The target is the flagellar protein FliJ from an unclassified Nitratiruptor.

Target sequence: MKKNSLQLFIKENKIQLDKLSNEKRELDVSIDELIAYKQSIIKNIDDLEKQTCQTLFEQIHTINFIRELKLNISKIDFQIEQLEQKKEYILQQMKELRAIKKAYEKLQEKMKKLQQKREEKHEEIMAEESYRFHTNKQ

Starting binder sequence: SVVERAAALLSLLESLGDDDFEAIEPLARELLEEAEDDDDELDEDLALFMRVFPFFSRRFGPQDPELRKQIIELLKEFLQLIIEAD

A model of the two together, with the target as the first chain:
């Protein structure tokens, strides 16, 4: 077996795992930023609900503004859900790559065992030929 | 027998072009699953191999045709070792 073939597969697997890990990290950061932004909007809604309004017109304006902020929260929740779906896809790919890395390592061990078995068979043949050679001298 | 199945699969691989790799897995699986023999250790060796190669070829091979060729060469080496070690 060429020394580089299996090592190349393992190296390529590691490169892809590192790439996916970095993409997951970027998604985690983006999700955390959206959650923080959502929490700031929730705090703003809470502050507006505690505010004392002097006129009916101010009350109506505040209610409409709170409604718009709640719609923004719904949009943020949708964005978070989309990013979580992408993250789940990446996690499944990483899980598959780890399983394949394990299988490659097992294959490497098996190929070594088969190579050793072939070499042992060769040594047995050589020993048998040497024994026949010595007995035939009689 | 596992040696005969390995030889049949090796012959199939040598008759296929590099672009036909996606056809290899179902044909190899058919060859392995049609056998009713009790030789579980060598069937496990081929099953291990068939677990590894379709995933790597389908996910990474289109992006790197040289990697696809090396996957095929690795499979051929493995089949040769099975044949020669018996």

All structures and binding effects described here come from computation, and none has been measured in a laboratory.

What do F55→L and A85→Y do to the starting binder, the first baseline? F55, on binder helix 3, rests against target L97 and I100, while A85, on helix 4, meets target L114 and K117. Predicted affinity is essentially unchanged, and the baseline stays. The mutant has no reliable pose, so its contacts offer no explanation.

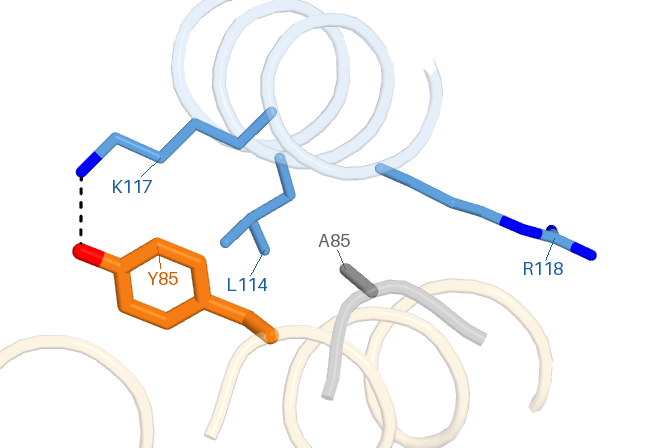
A85→Y beside target L114, K117 and R118, with the old side chain gray, the new one orange and target residues blue. Dashes in these pictures mark polar contacts in a single prediction; the text follows the consensus of the predictions, so the two can differ.

How about F55→M, L67→V and L81→Q? Besides the contacts of F55, these involve L67 against target F9 and L81 against target M111, L114 and Q115. This mutant is predicted to bind worse. Its placement is uncertain, but a polar glutamine may suit the greasy methionine and leucine poorly.

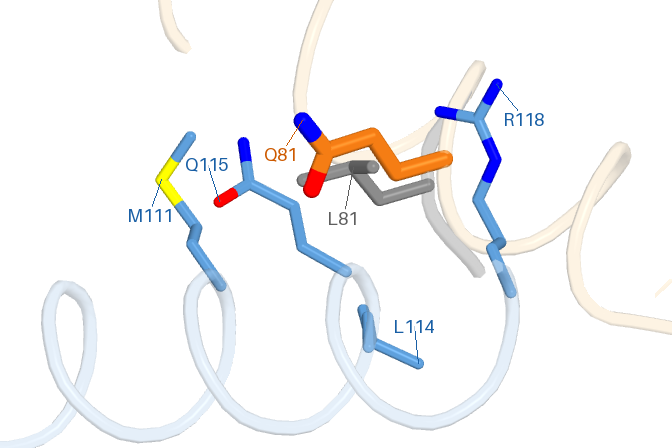
L81→Q near target M111, L114, Q115 and R118.

What happens with D45→K, F56→L and A85→E? D45 forms a salt bridge with target K110, F56 touches target F9, E12 and Y104, and A85 lies by target L114 and K117. Predicted affinity falls. No dependable pose emerges, though replacing an acid with lysine could turn attraction to target K110 into repulsion.

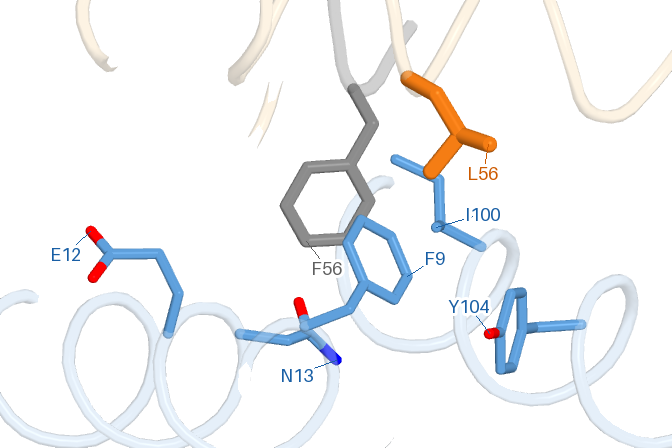
F56→L among target F9, E12, N13, I100 and Y104.

How does helix 4 respond to L67→H, F78→I and L81→M? L67 contacts target F9, while F78 and L81 share target M111 and L114, with F78 also reaching target L107. The combination is expected to hurt. The model cannot place it confidently, but the smaller isoleucine and more polar histidine may cover these hydrophobic spots less well.

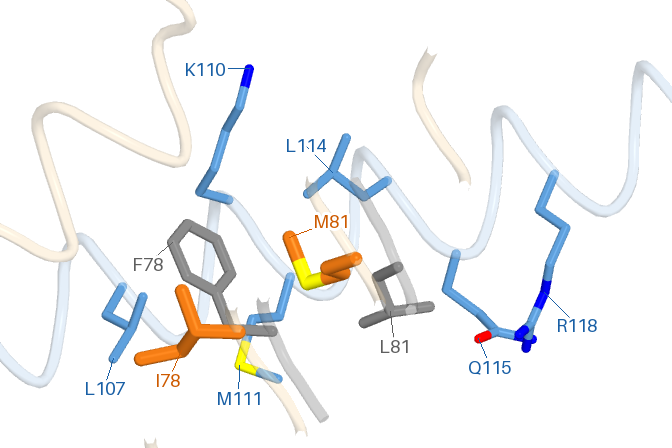
L81→M and F78→I, overlaid on the baseline pose, near target L107, M111 and L114.

What comes of P54→L, F55→M and L67→M? P54 sits in helix 3 without a lasting target contact, F55 covers target L97 and I100, and L67 meets target F9. Predicted affinity rises sharply, and this mutant becomes the baseline.

The binder shifts, bringing M55 against target I100 and A103 and M67 against target F9 and E12. Binder F49 gains target M111, F56 gains target L6, and R59 hydrogen-bonds to target Q16, while a few other contacts lapse. L54 stays off the target, but removing a proline may let helix 3 form more regularly, with flexible methionines adapting to the new fit. M55 also appeared in a mutant predicted to bind worse, so it is no guarantee by itself.

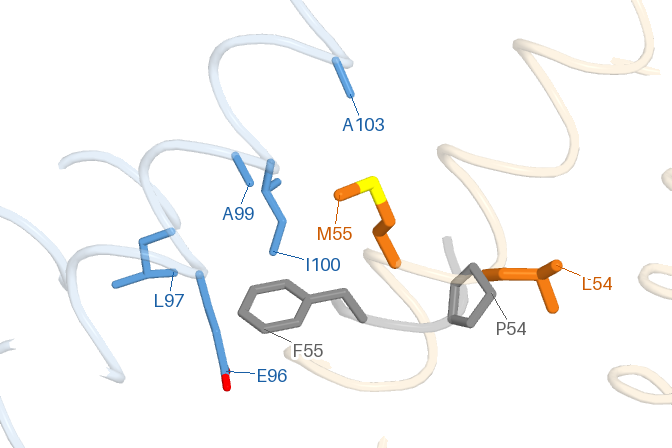
F55→M and P54→L near target L97, A99, I100 and A103.

Where do F60→N, L74→Y and L81→I lead? In the new baseline, F60 lies against target F9, E12, N13 and Q16, L74 against target S5, L6 and F9, and L81 against target M111 and L114. The mutant is predicted to bind far worse. Without a trustworthy pose, one can only suggest that asparagine gives up a broad ring surface and tyrosine crowds its site.

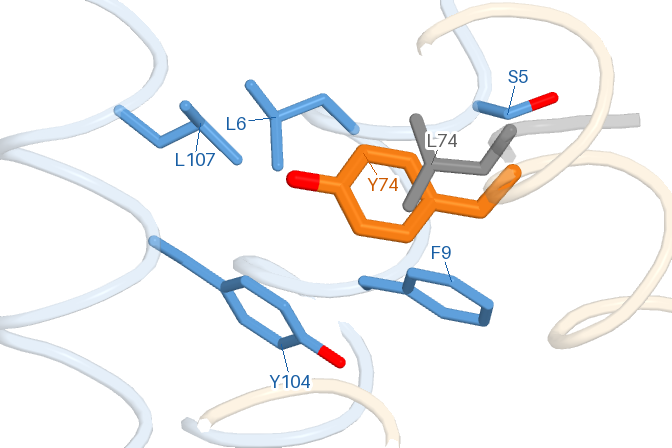
L74→Y beside target S5, L6 and F9.

What about F49→K, I71→W and L81→I? F49 covers target L107, M111 and L114, L81 shares the last two, and I71 touches target F9. These mutations are predicted to be highly damaging. The binder finds no clear placement, perhaps because lysine brings charge to a hydrophobic patch or tryptophan needs too much room.

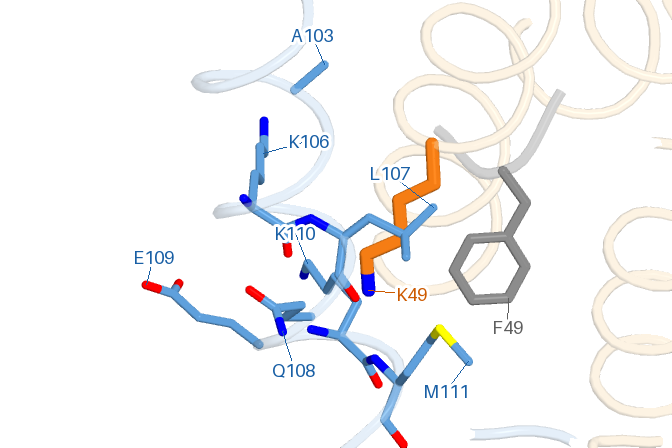
F49→K, overlaid on the baseline pose, near target L107, K110 and M111.

What is the effect of L48→I, Q80→V and D86→E? L48 nestles against target K106, L107 and K110, Q80 has no persistent partner, and D86, in the terminal loop, just grazes target K121. Predicted affinity falls steeply. There is no reliable pose to explain it, although isoleucine and valine branch close to the backbone and generally favor helices less than the residues they replace.

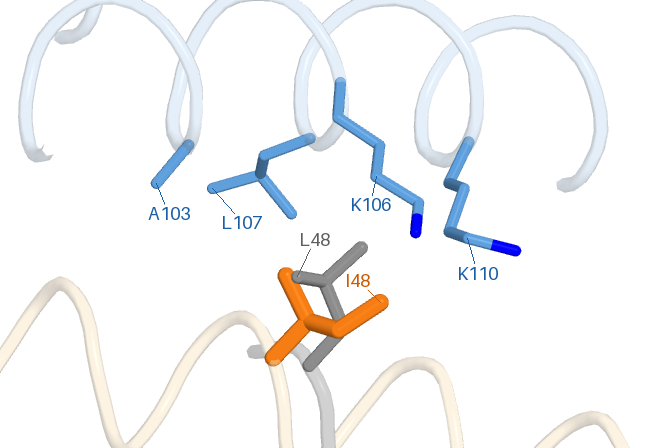
L48→I beside target A103, K106, L107 and K110.

How do E41→R, D45→N and R59→K fare? These helix 3 residues form salt bridges with target K117, K110 and E96, respectively. R59 also hydrogen-bonds to target Q16 and Q93 and leans on target L97 and I100. The set is expected to hurt badly. The pose is unresolved, but both acids facing target lysines are gone, and lysine probably cannot reproduce arginine's spread of hydrogen bonds.

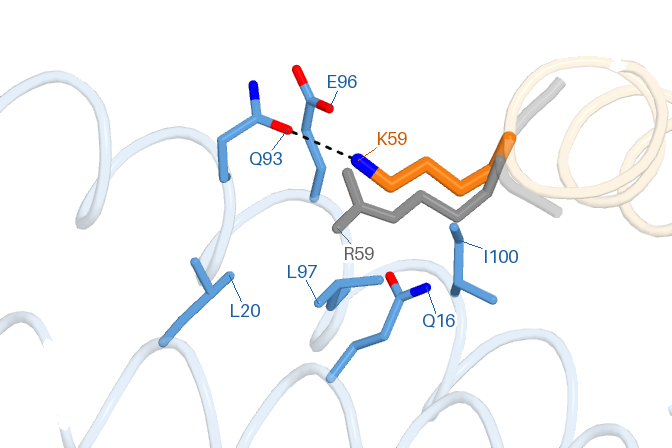
R59→K near target Q16, Q93, E96, L97 and I100.

And L48→D, F49→W and F60→I? L48 and F49 flank target L107, while F60 spans target F9, E12, N13 and Q16. Here the prediction is for much worse binding, with no convincing pose. Aspartate might seem a match for the target lysines beside position 48, but it removes hydrophobic cover, and both phenylalanine sites change shape as well.

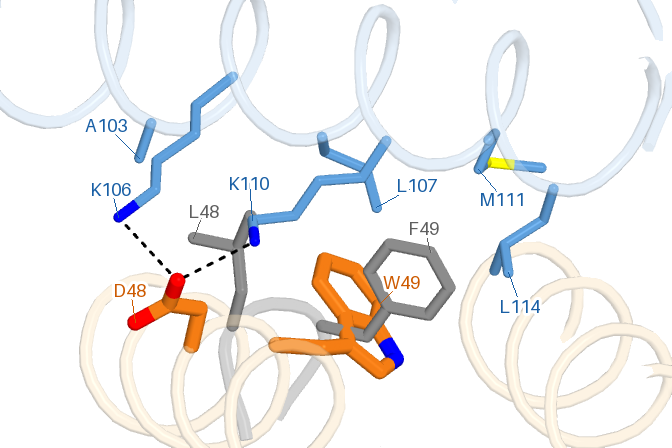
L48→D and F49→W near target K106, L107, K110, M111 and L114.

What follows from E41→D, F56→V and L74→M? E41 pairs with target K117, F56 touches target L6, F9, I100 and Y104, and L74 meets target S5, L6 and F9. The modelled interface deteriorates greatly. D41 loses the salt bridge, probably through its shorter reach. V56 keeps only target F9 and Y104, and M74 also lets go of target L6, though binder V52 picks up target Y104. The combined losses may matter more than any one.

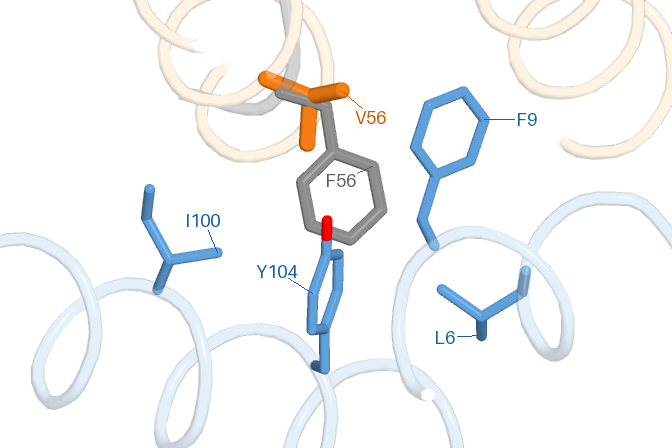
F56→V among target L6, F9, I100 and Y104.

What do R59→E, L81→V and D86→F bring? R59 holds the network around target E96, L81 contacts target M111 and L114, and D86 brushes target K121. A large drop in affinity is predicted. The placement is doubtful, but glutamate would plausibly repel target E96, and valine offers less hydrophobic reach.

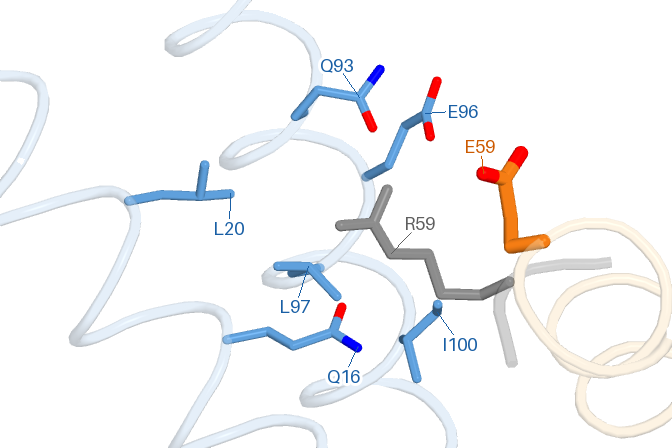
R59→E, overlaid on the baseline pose, near target Q16, Q93 and E96.

How does the binder take F56→T with D86→N? The F56 ring sits among target L6, F9, I100 and Y104, and D86 is at the fringe by target K121. The modelled interface improves, and both mutations enter the baseline.

T56 keeps target F9 and hydrogen-bonds to target Y104. N86 hydrogen-bonds to target K117 and, through a backbone bond, to target K121. Binder V52, L81 and I82 gain target Y104, R118 and L114, respectively, while F78 loses target M111. Threonine's hydroxyl may compensate for the missing ring in a way leucine and valine cannot, though none of these was tested alone.

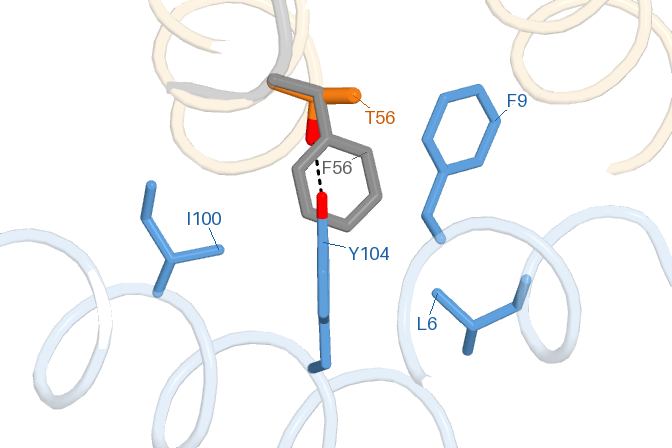
F56→T among target L6, F9, I100 and Y104.

What results from L42→K, L81→F and I82→V? L42 has no regular target contact, L81 now touches target M111, L114, Q115 and R118, and I82 meets target L114. The mutant is predicted to bind better and takes over as the baseline.

F81 keeps target M111 and L114, trading its other partners for target M1, while K42 and V82 stay clear of the target. Binder E41 forms a salt bridge with target K117 and D45 reaches target L114, although A85 and N86 give up contacts. The ring may fill this hydrophobic site more fully, but the credit could be shared.

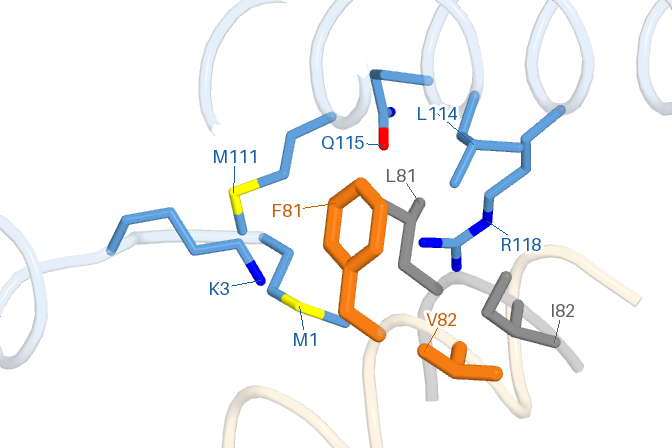
L81→F and I82→V near target M1, M111, L114 and R118.

What changes with the binder's L9→F, R51→E and V82→F? These lie in helices 1, 3 and 4, and none holds a steady target contact. The mutations are predicted to be tolerated without gain, so the baseline stands. The replacements also stay off the target, which likely explains the neutral result.

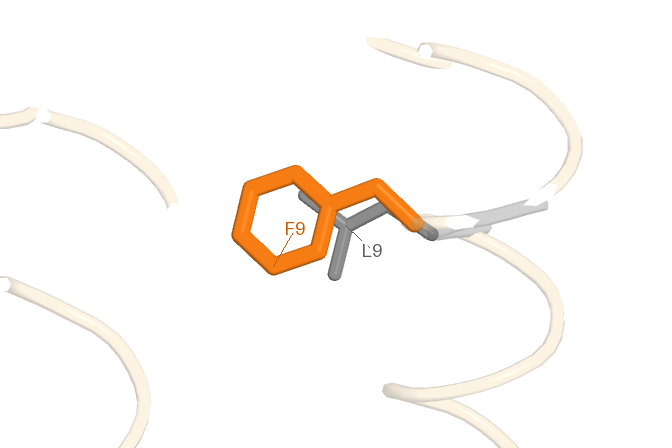
Binder L9→F, with no target residue close enough to be drawn.

How do V52→L, E84→A and N86→D play out? V52 fits against target A103, Y104 and L107, E84 touches target M1 and forms a salt bridge with target R118, and N86 now lacks a lasting partner. Predicted affinity falls heavily. L52 keeps the same neighbors, D86 remains free, and A84 hardly reaches target R118. Binder F81 gains a backbone hydrogen bond to that arginine, but E41 loses target K117, D45 loses target L114 and L48 loses target K106. The missing salt bridges may be costly, and the bulkier leucine may nudge helix 3 outward.

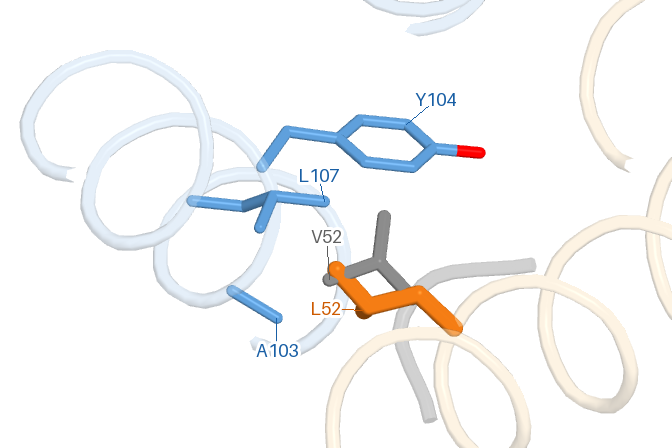
V52→L against target A103, Y104 and L107.

What happens under E41→F, F60→R and F78→M? E41 pairs with target K117, F60 covers target F9, E12, N13 and Q16, and F78 touches target L107. The modelled interface deteriorates severely. F41 leaves the target, M78 keeps its contact, and R60 retains only target E12, now with a salt bridge. Binder F49 gains target K110, but D45 and L48 lose contacts. The new charge pair apparently cannot make up for the lost ring packing and the E41 bridge.

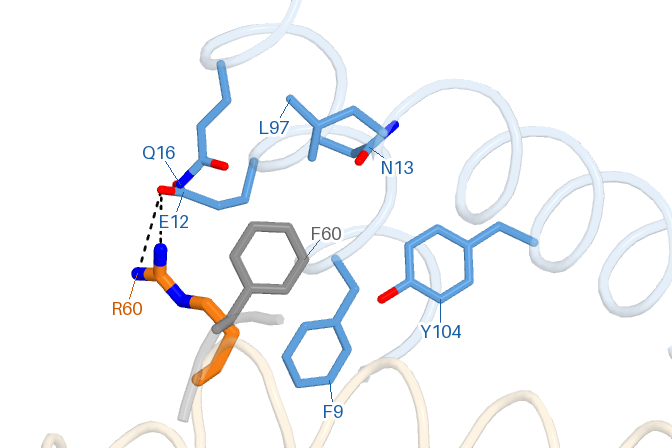
F60→R near target F9, E12, N13 and Q16.

The best design overall is the baseline carrying L42→K, P54→L, F55→M, F56→T, L67→M, L81→F, I82→V and D86→N. It has a confidently modelled interface and is predicted to bind far better than the starting binder.

Final binder sequence: SVVERAAALLSLLESLGDDDFEAIEPLARELLEEAEDDDDEKDEDLALFMRVFLMTSRRFGPQDPEMRKQIIELLKEFLQFVIEAN

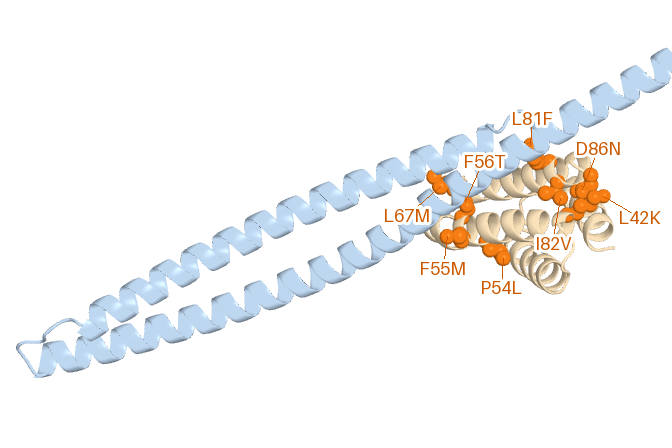
The final complex, with the target pale blue, the binder pale orange and the side chains that differ from the start as orange spheres.

So what does this target want from a binder? The predictions favor a hydrophobic face on helices 3 and 4. Binder L48, F49, V52, M55, F78 and F81 cover the target stretch from A99 to L114, while F60, M67, I71 and L74 surround target F9. Among them, a small hydroxyl-bearing T56 suits target Y104. Around the edges, the models favor acids at binder 41, 45 and 84, facing target K117, K110 and R118, and arginine at 59, facing target E96, Q16 and Q93.

Because the mutations came in groups, single-position preferences remain inferences. Still, the predictions argue against removing or reversing those charges, placing polar or charged side chains at 48, 49 or 60, shrinking 81, and probably keeping proline at 54.